Q: What is the target, and where does the binder sit on it?

A: The target is a bacterial PIN domain-containing protein. The site includes an exposed strand and the neighbouring helices and loops, where hydrophobic side chains lie among charged ones. The structures are predicted, and every binding outcome is computed from them rather than measured.

Q: Here is the target sequence: MSFDRRIVIDTGVLISAAIRPQSIPALALEKALLYFDVCVSEETLTELAAVLLRRKFDRYAPKALRQTFIDGFRERSVLFAVSGEVSDCPDPKDNKFLALAEAAEAELIVASDPHLTDMHPWRGIPIMPPAAFLVGIR

And here is the starting minibinder, 65 residues long: MTDEQRRIYREALRRGIREFRRQFPELRKSSHQYLVTPYVEDGSFYVDFKVRHGEEVVFRRVFRS

The two are predicted to dock like this:
Amino acid sequence: MSFDRRIVIDTGVLISAAIRPQSIPALALEKALLYFDVCVSEETLTELAAVLLRRKFDRYAPKALRQTFIDGFRERSVLFAVSGEVSDCPDPKDNKFLALAEAAEAELIVASDPHLTDMHPWRGIPIMPPAAFLVGIR
Amino acid sequence: MTDEQRRIYREALRRGIREFRRQFPELRKSSHQYLVTPYVEDGSFYVDFKVRHGEEVVFRRVFRS
């Protein structure tokens, strides 16, 4: 009876999905939202908003549209209160995804950042880029 | 956390989410927060599974080994 499949997606994949709707990251995000519970934390949502709403992304889409993406993603994801701390990642900003994945007992992490993907597998949790997720995960 | 405790935690999470969704099928996933707390009391391992909507706990189940 294993019908609940939980997944974590790093910020870089979400940014790419938001600014390029026909891209591999966008297809990966749609697959994740259709077939998995996409897990988030307050910390990961805060980072998504802080990055995606930067002026550098104005050339891809208006800020209001990027805010709509954030709001829609939050509504379609599952929020976890994460209290554990992880310091395993060489890039300290990426530890929030590891801590989230552990608290949620996530089946996998989808990430494009080599700091995360080079840790595959981490504590038994696969970490893979969006293309690998699309092709290799049912 | 021991390997056995981790297994109990995983099962509690799975069952807690299933039971919550069964009782509240109309609620949106992103409108709630899961607060899942393992603890030991009198030598026994427990997992307190709560769902919070706003400031209220709307669902709670305590799982034990």
């Amino acid at each position: 009876m294993s019908f609940d499949r939980r997944i974590v997606i790093d910020t870089g994949v979400l940014i790419s999905a938001a600014i390029r709707p026909q891209s591999i990251p966008a297809l990966a995000l749609e697959k994740a939202l259709l077939y998995f519970d996409v897990c988030v934390s307050e910390e990961t949502l805060t980072e998504l908003a802080a990055v995606l709403l930067r002026r550098k992304f104005d050339r891809y889409a208006p800020k209001a549209l990027r805010q709509t993406f954030i709001d829609g993603f939050r509504e379609r994801s599952v929020l976890f209160a994460v209290s554990g701390e992880v310091s395993d990642c060489p890039d300290p900003k990426d530890n929030k995804f590891l801590a989230l994945a552990e608290a949620a007992e996530a089946e996998l992490i989808v990430a494009s950042d080599p700091h995360l993907t080079d840790m595959h597998p981490w504590r038994g949790i696969p970490i893979m880029p969006p293309a690998a997720f699309l092709v290799g995960i049912r | 956390m021991t390997d056995e405790q981790r297994r109990i935690y995983r099962e509690a999470l799975r069952r807690g989410i299933r039971e919550f969704r069964r009782q509240f099928p109309e609620l949106r996933k992103s409108s709630h927060q899961y607060l899942v707390t393992p603890y030991v009391e009198d030598g026994s391992f427990y997992v307190d599974f709560k769902v919070r909507h706003g400031e209220e706990v709307v669902f709670r189940r305590v799982f034990r080994s």

How do they fit together?

A: The binder's first strand pairs with the target's, Tyr34 making backbone hydrogen bonds to target Leu79 and Ala81. Its first helix lies across target Arg6, Phe80 and Glu105, and the loop between helix and strand reaches target Asp37 and Glu75. This design is the first incumbent, meaning the best so far, and each candidate makes one change to the incumbent.

Q: If leucine 13 to phenylalanine is the only difference from the incumbent, does binding stay the same?

A: No, it is predicted to fall sharply. Binder Leu13, on the first helix, nestles against target Arg6, Phe80, Ala104 and Glu105. With phenylalanine, the binder has no reliable placement. A rigid aromatic ring may be too bulky for a space that accommodates leucine.

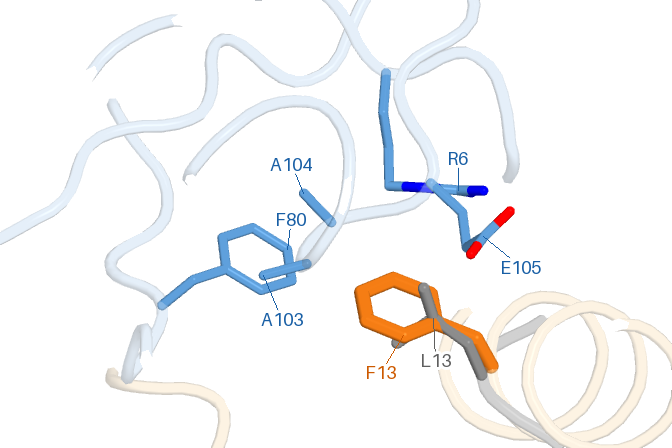
Leucine 13 to phenylalanine, with the old side chain gray, the new one orange, and target Arg6, Phe80, Ala103, Ala104 and Glu105 blue. Each close-up shows one of several predicted models, with close polar atoms joined by dashes; the text counts only contacts that most of the models share.

Q: Does lysine 29 to tyrosine make this a weaker or a stronger binder?

A: A much weaker one, by prediction. In the binder's loop, Lys29 forms a salt bridge with target Asp37 and rests against target Val78. Tyrosine has neither the charge nor the flexibility of lysine, which may be why no convincing complex emerges.

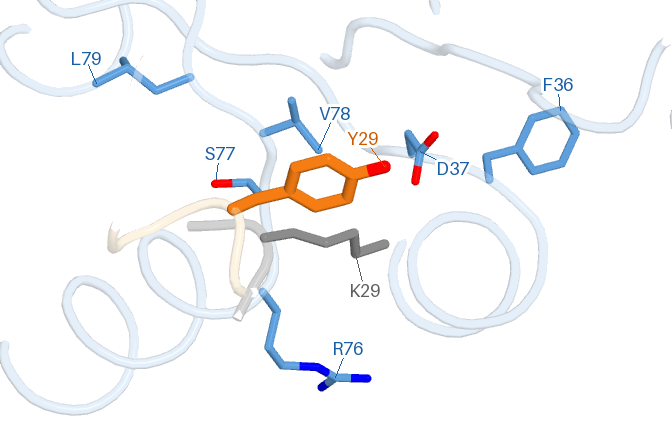
Lysine 29 to tyrosine, overlaid on the earlier pose near target Asp37 and Val78.

Q: Summarise what arginine 21 to asparagine means for binding.

A: Greatly reduced binding is predicted. From the first helix, binder Arg21 pairs with two target carboxylates, Asp4 and Asp37. Asparagine is short and neutral, so it probably cannot replace those salt bridges, and the binder's position becomes uncertain.

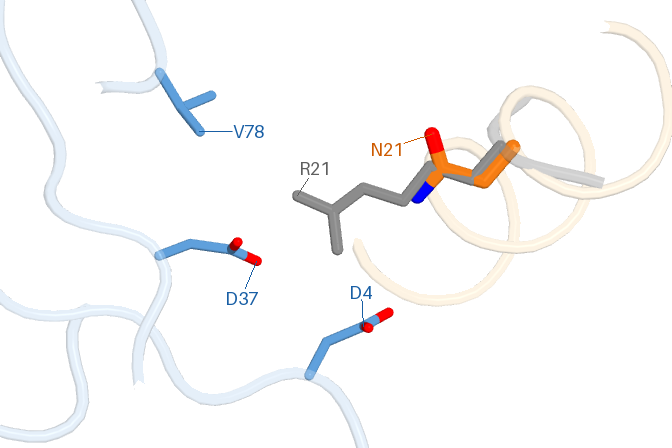
Arginine 21 to asparagine, overlaid on the earlier pose beside target Asp4, Asp37 and Val78.

Q: Serine 30 to histidine: keep or toss?

A: Either, since predicted binding is about the same, so the incumbent stays. Binder Ser30, in the loop, touches target Glu75 and hydrogen-bonds to its backbone. Histidine keeps the contact without the bond, suggesting that this bond contributes little.

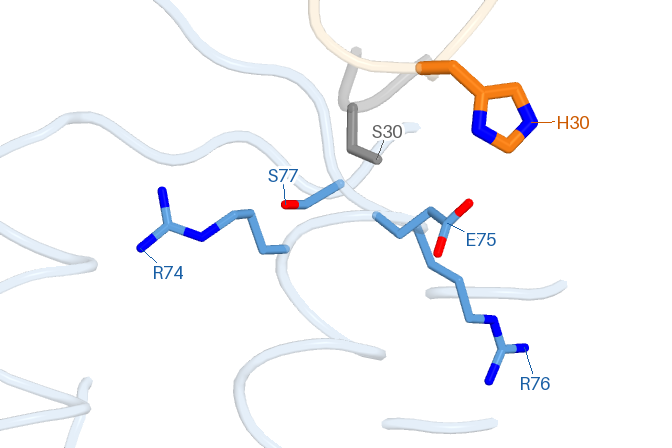
Serine 30 to histidine, with target Arg74, Glu75, Arg76 and Ser77.

Q: With glutamine 33 to lysine as the sole change, does binding hold steady?

A: No, a large decrease is expected. Binder Gln33, on the first strand, lies against target Leu79 and Ala81, whereas the lysine candidate finds no dependable fit. A positive charge is plausibly unwelcome beside those nonpolar side chains.

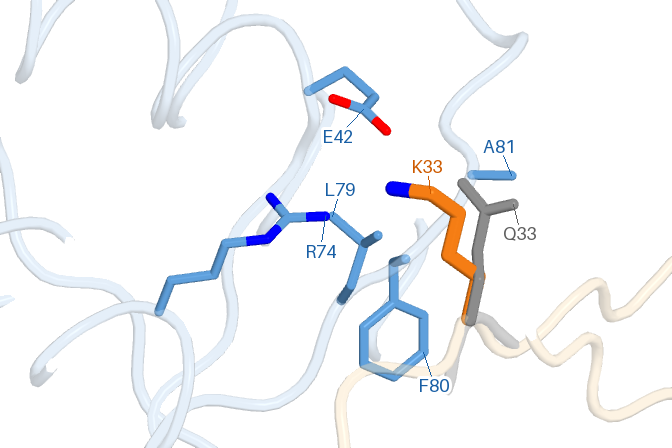
Glutamine 33 to lysine, superimposed on the earlier pose near target Leu79, Phe80 and Ala81.

Q: Can you tell me whether arginine 18 to glutamate alters the binder's strength?

A: It comes out roughly equivalent in the prediction and is not carried forward. Neither side chain makes a lasting target contact from this spot on the binder's first helix, which probably explains why reversing the charge is tolerated.

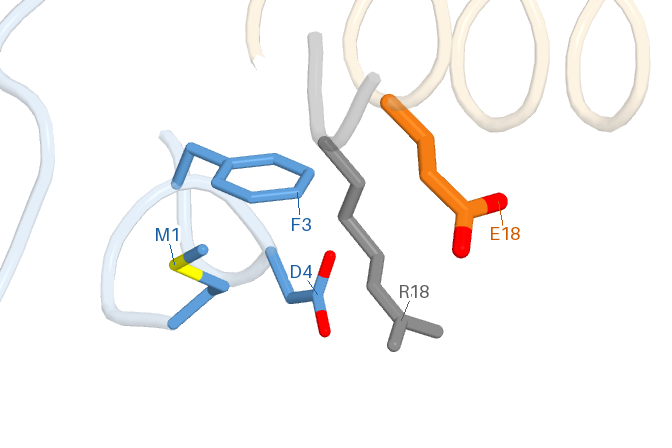
Arginine 18 to glutamate, with target Met1, Phe3 and Asp4.

Q: What is the binding consequence of arginine 21 to histidine?

A: A large loss of predicted binding. The incumbent's salt bridges to target Asp4 and Asp37 give way to an uncertain arrangement of the two chains. Histidine, like asparagine, is shorter than arginine and largely uncharged, so both results suggest a need for reach and positive charge.

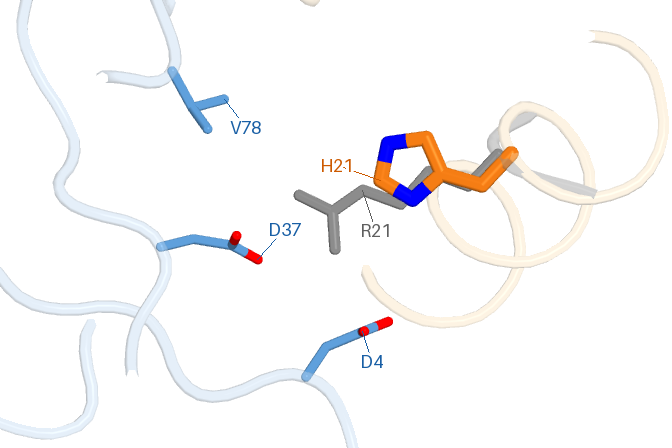
Arginine 21 to histidine, superimposed on the earlier pose beside target Asp4, Asp37 and Val78.

Q: Serine 30 to lysine: keep or toss, for binding?

A: Either; modelled binding hardly moves, and the incumbent remains. Binder Lys30 gives up serine's hold on target Glu75 and finds no stable partner, while binder Lys29 loses target Asp37 and Val78. The contacts do not explain why these losses cost so little.

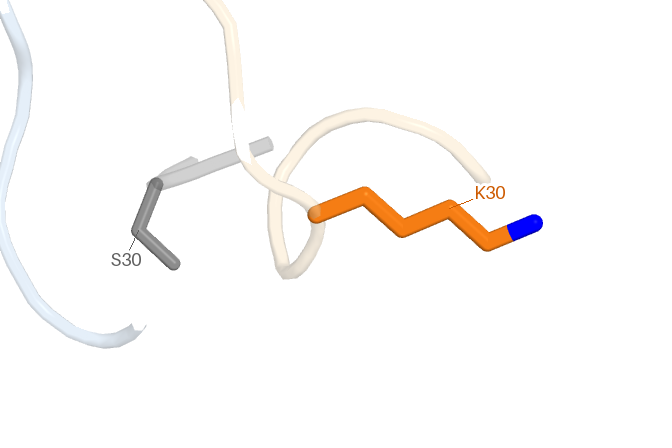
Serine 30 to lysine, with the old binder overlaid on the new pose and no target residue near enough to draw.

Q: If only tyrosine 9 to glutamate sets a candidate apart, is binding the same?

A: No, it is computed to drop steeply. Binder Tyr9, on the first helix, hydrogen-bonds to the backbone of target Ala103 and leans on target Glu105. Glutamate yields no trustworthy complex, perhaps because it removes the ring and hydroxyl while bringing like charges together.

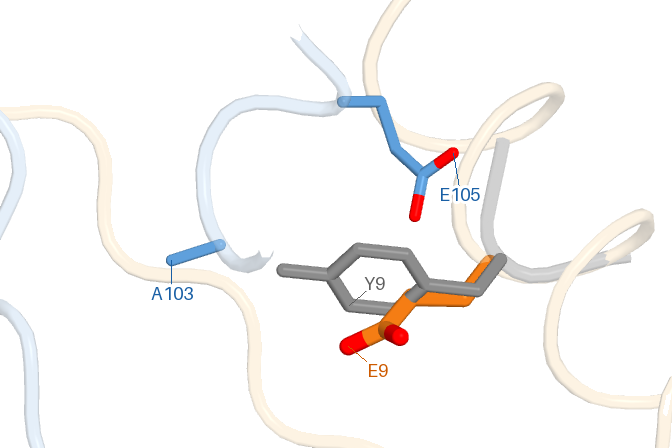
Tyrosine 9 to glutamate, overlaid on the earlier pose near target Ala103 and Glu105.

Q: Does leucine 13 to histidine leave the binder stronger or weaker?

A: Far weaker, according to the prediction. Leucine's fit against target Arg6, Phe80, Ala104 and Glu105 has no clear counterpart, because this candidate cannot be placed reliably. Histidine is a flat ring like phenylalanine, and polar too, so both shape and chemistry may count against it.

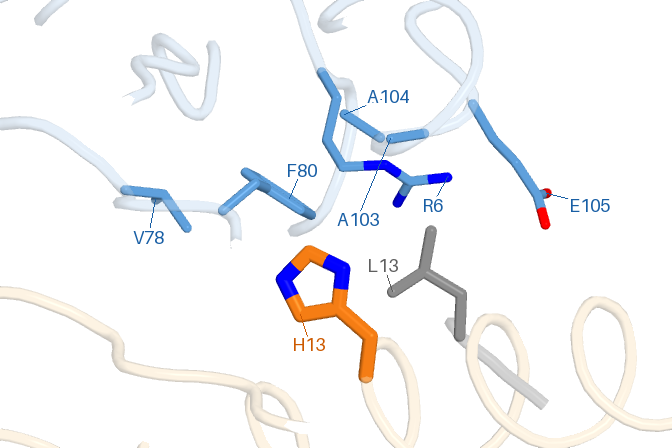
Leucine 13 to histidine, among target Arg6, Phe80, Ala104 and Glu105.

Q: Sum up the effect of glutamine 33 to leucine.

A: Enhanced binding is predicted, and this candidate becomes the incumbent. Binder Leu33 retains glutamine's contacts with target Leu79 and Ala81 and adds target Phe80. Replacing a polar amide with a branched hydrocarbon probably covers this hydrophobic stretch of strand better.

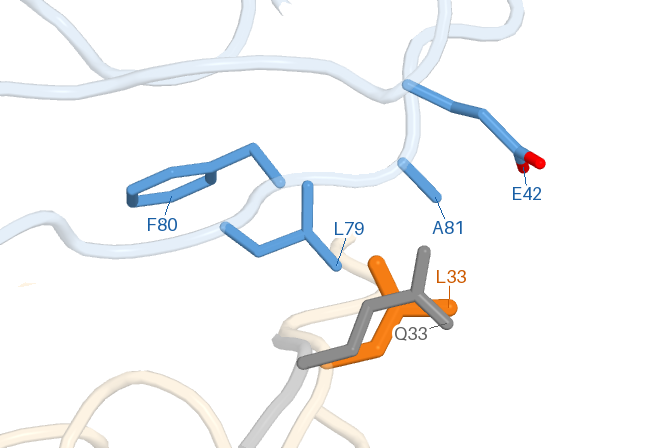
Glutamine 33 to leucine, with target Glu42, Leu79, Phe80 and Ala81.

Q: Lysine 29 to tyrosine, now alongside binder Leu33: keep or toss?

A: Toss; predicted binding worsens. Lysine's contacts with target Asp37 and Val78 disappear, and tyrosine makes no lasting ones. Binder Arg28 and Ser30 also let go of target Glu75, suggesting that the change unsettles the surrounding loop.

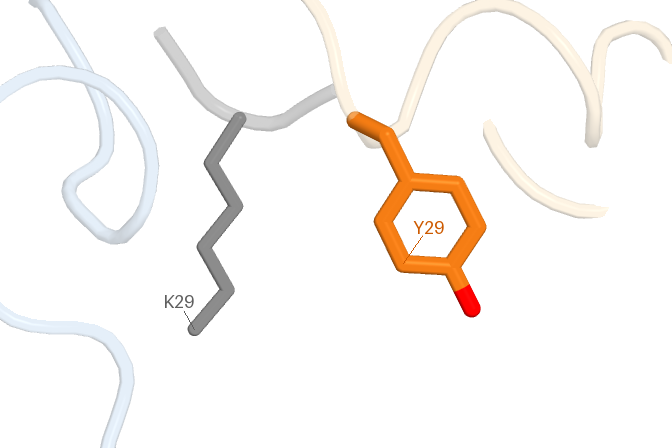
Lysine 29 to tyrosine, with the old binder superimposed on the new pose and no target residue within drawing range.

Q: If serine 30 to glycine is the only departure from the incumbent, is binding unchanged?

A: No, it is predicted to rise greatly, so Gly30 joins Leu33 in the new incumbent. Serine's contacts with target Glu75 give way to a hydrogen bond between the backbones of glycine and target Ser77, and binder Lys29 gains contact with target Arg76. Glycine allows backbone angles that are difficult for serine, histidine or lysine, which may let the loop settle closer.

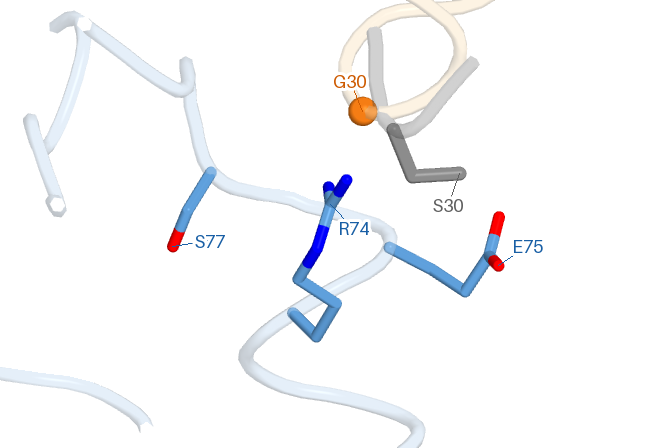
Serine 30 to glycine, beside target Arg74, Glu75 and Ser77.

Q: Can you say whether lysine 29 to serine weakens or strengthens the binder?

A: It weakens it in the prediction. Binder Lys29 now bridges to target Asp37 while lying along target Arg76, Ser77 and Val78. Serine only grazes the target from Glu75 to Val78, and the salt bridge is gone. It appears too short to do lysine's job.

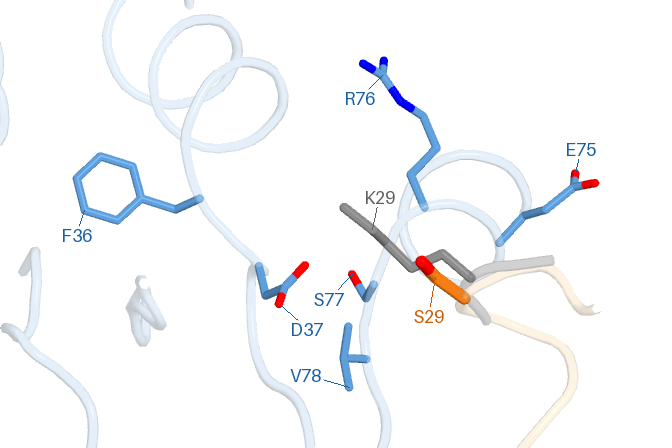
Lysine 29 to serine, with target Asp37 and the segment from Glu75 to Val78.

Q: In brief, what does lysine 29 to arginine do to binding?

A: It reduces predicted binding. Arginine preserves the salt bridge to target Asp37 and the contacts with target Arg76 and Val78, while trading target Ser77 for Phe3. Charge alone therefore seems insufficient. Lysine's slimmer tip may fit better, though the contacts do not settle that.

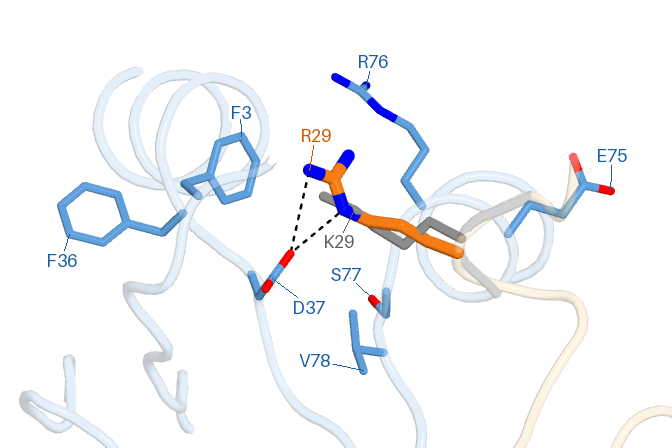
Lysine 29 to arginine, near target Phe3, Asp37, Arg76, Ser77 and Val78.

Q: Histidine 32 to valine: keep or toss?

A: Keep; computed binding improves, and the incumbent now also carries Val32. Both side chains, just ahead of the binder's first strand, merely brush target Leu79, so the contacts offer no explanation. Valine favors extended backbones and might help hold the strand in shape.

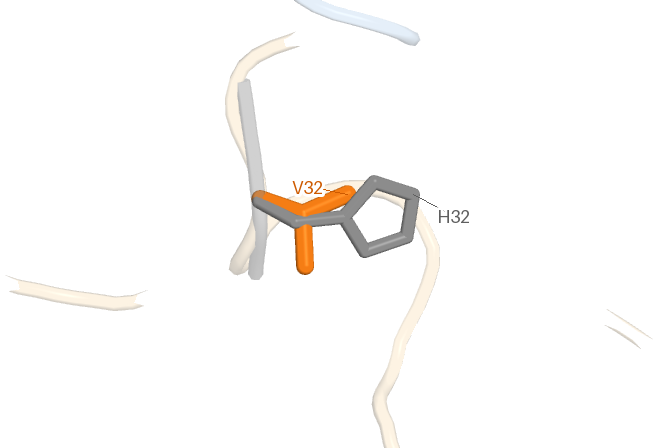
Histidine 32 to valine, with no target residue close enough to show.

Q: With leucine 13 to glutamine as the one difference, does binding remain level?

A: No, a large decline is predicted. Binder Gln13 still touches target Ala104 and Glu105 and adds a hydrogen bond to the backbone of target Ala103, but it loses target Arg6 and Phe80. Binder Arg14 also parts from target Asp4, and binder Lys29 from target Ser77. The new bond apparently cannot repay the lost nonpolar packing.

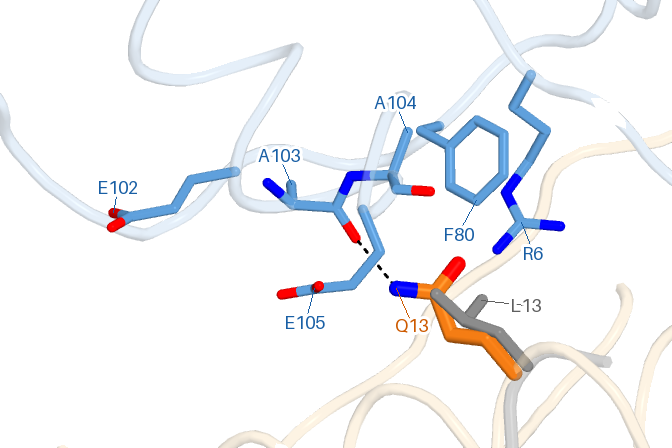
Leucine 13 to glutamine, with target Arg6, Phe80, Ala103, Ala104 and Glu105.

Q: Does leucine 33 to tyrosine give a stronger or a weaker binder?

A: A far weaker one is expected. Tyrosine still meets target Leu79 and Ala81 but loses target Phe80, and binder Arg14 loses target Asp4. Taken with glutamine and lysine, this suggests that the position suits a compact, fully nonpolar side chain.

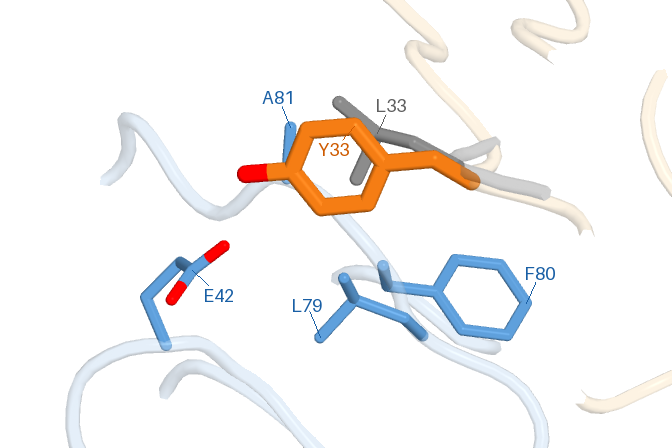
Leucine 33 to tyrosine, beside target Glu42, Leu79, Phe80 and Ala81.

Q: Which design is best overall?

A: The one combining glutamine 33 to leucine, serine 30 to glycine and histidine 32 to valine. It is predicted to bind far better than the start, and its interface is modelled with confidence. Its sequence is: MTDEQRRIYREALRRGIREFRRQFPELRKGSVLYLVTPYVEDGSFYVDFKVRHGEEVVFRRVFRS

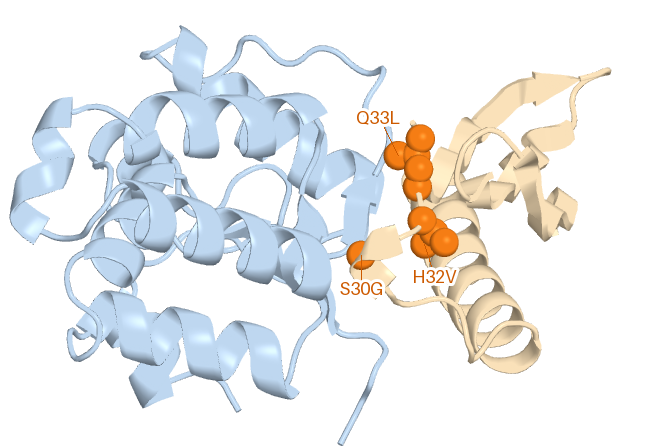
The whole final complex, with the target pale blue, the binder pale orange and the side chains that differ from the start as orange spheres.

Q: What does this target want from a binder?

A: The predictions favor a helix, a loop and a strand working together. On the binder's helix, they favor Tyr9 reaching the backbone of target Ala103, aliphatic Leu13 against target Arg6 and Phe80, and long, positive Arg21 by target Asp37. Binder Arg6 and Arg10 also form salt bridges with target Glu105, though no candidate tests them.

In the binder's loop, they favor Lys29 for its charge and shape, Val32 for reasons that remain unclear, and flexible Gly30, whose backbone bonds to that of target Glu75 in the final complex. On the binder's strand, they favor nonpolar Leu33 over target Leu79, Phe80 and Ala81, next to the backbone pairing made by binder Tyr34.

They weigh against glutamate at binder position 9, rings or polar groups at 13, shorter neutral residues at 21, tyrosine, serine or even arginine at 29, and lysine or tyrosine at 33.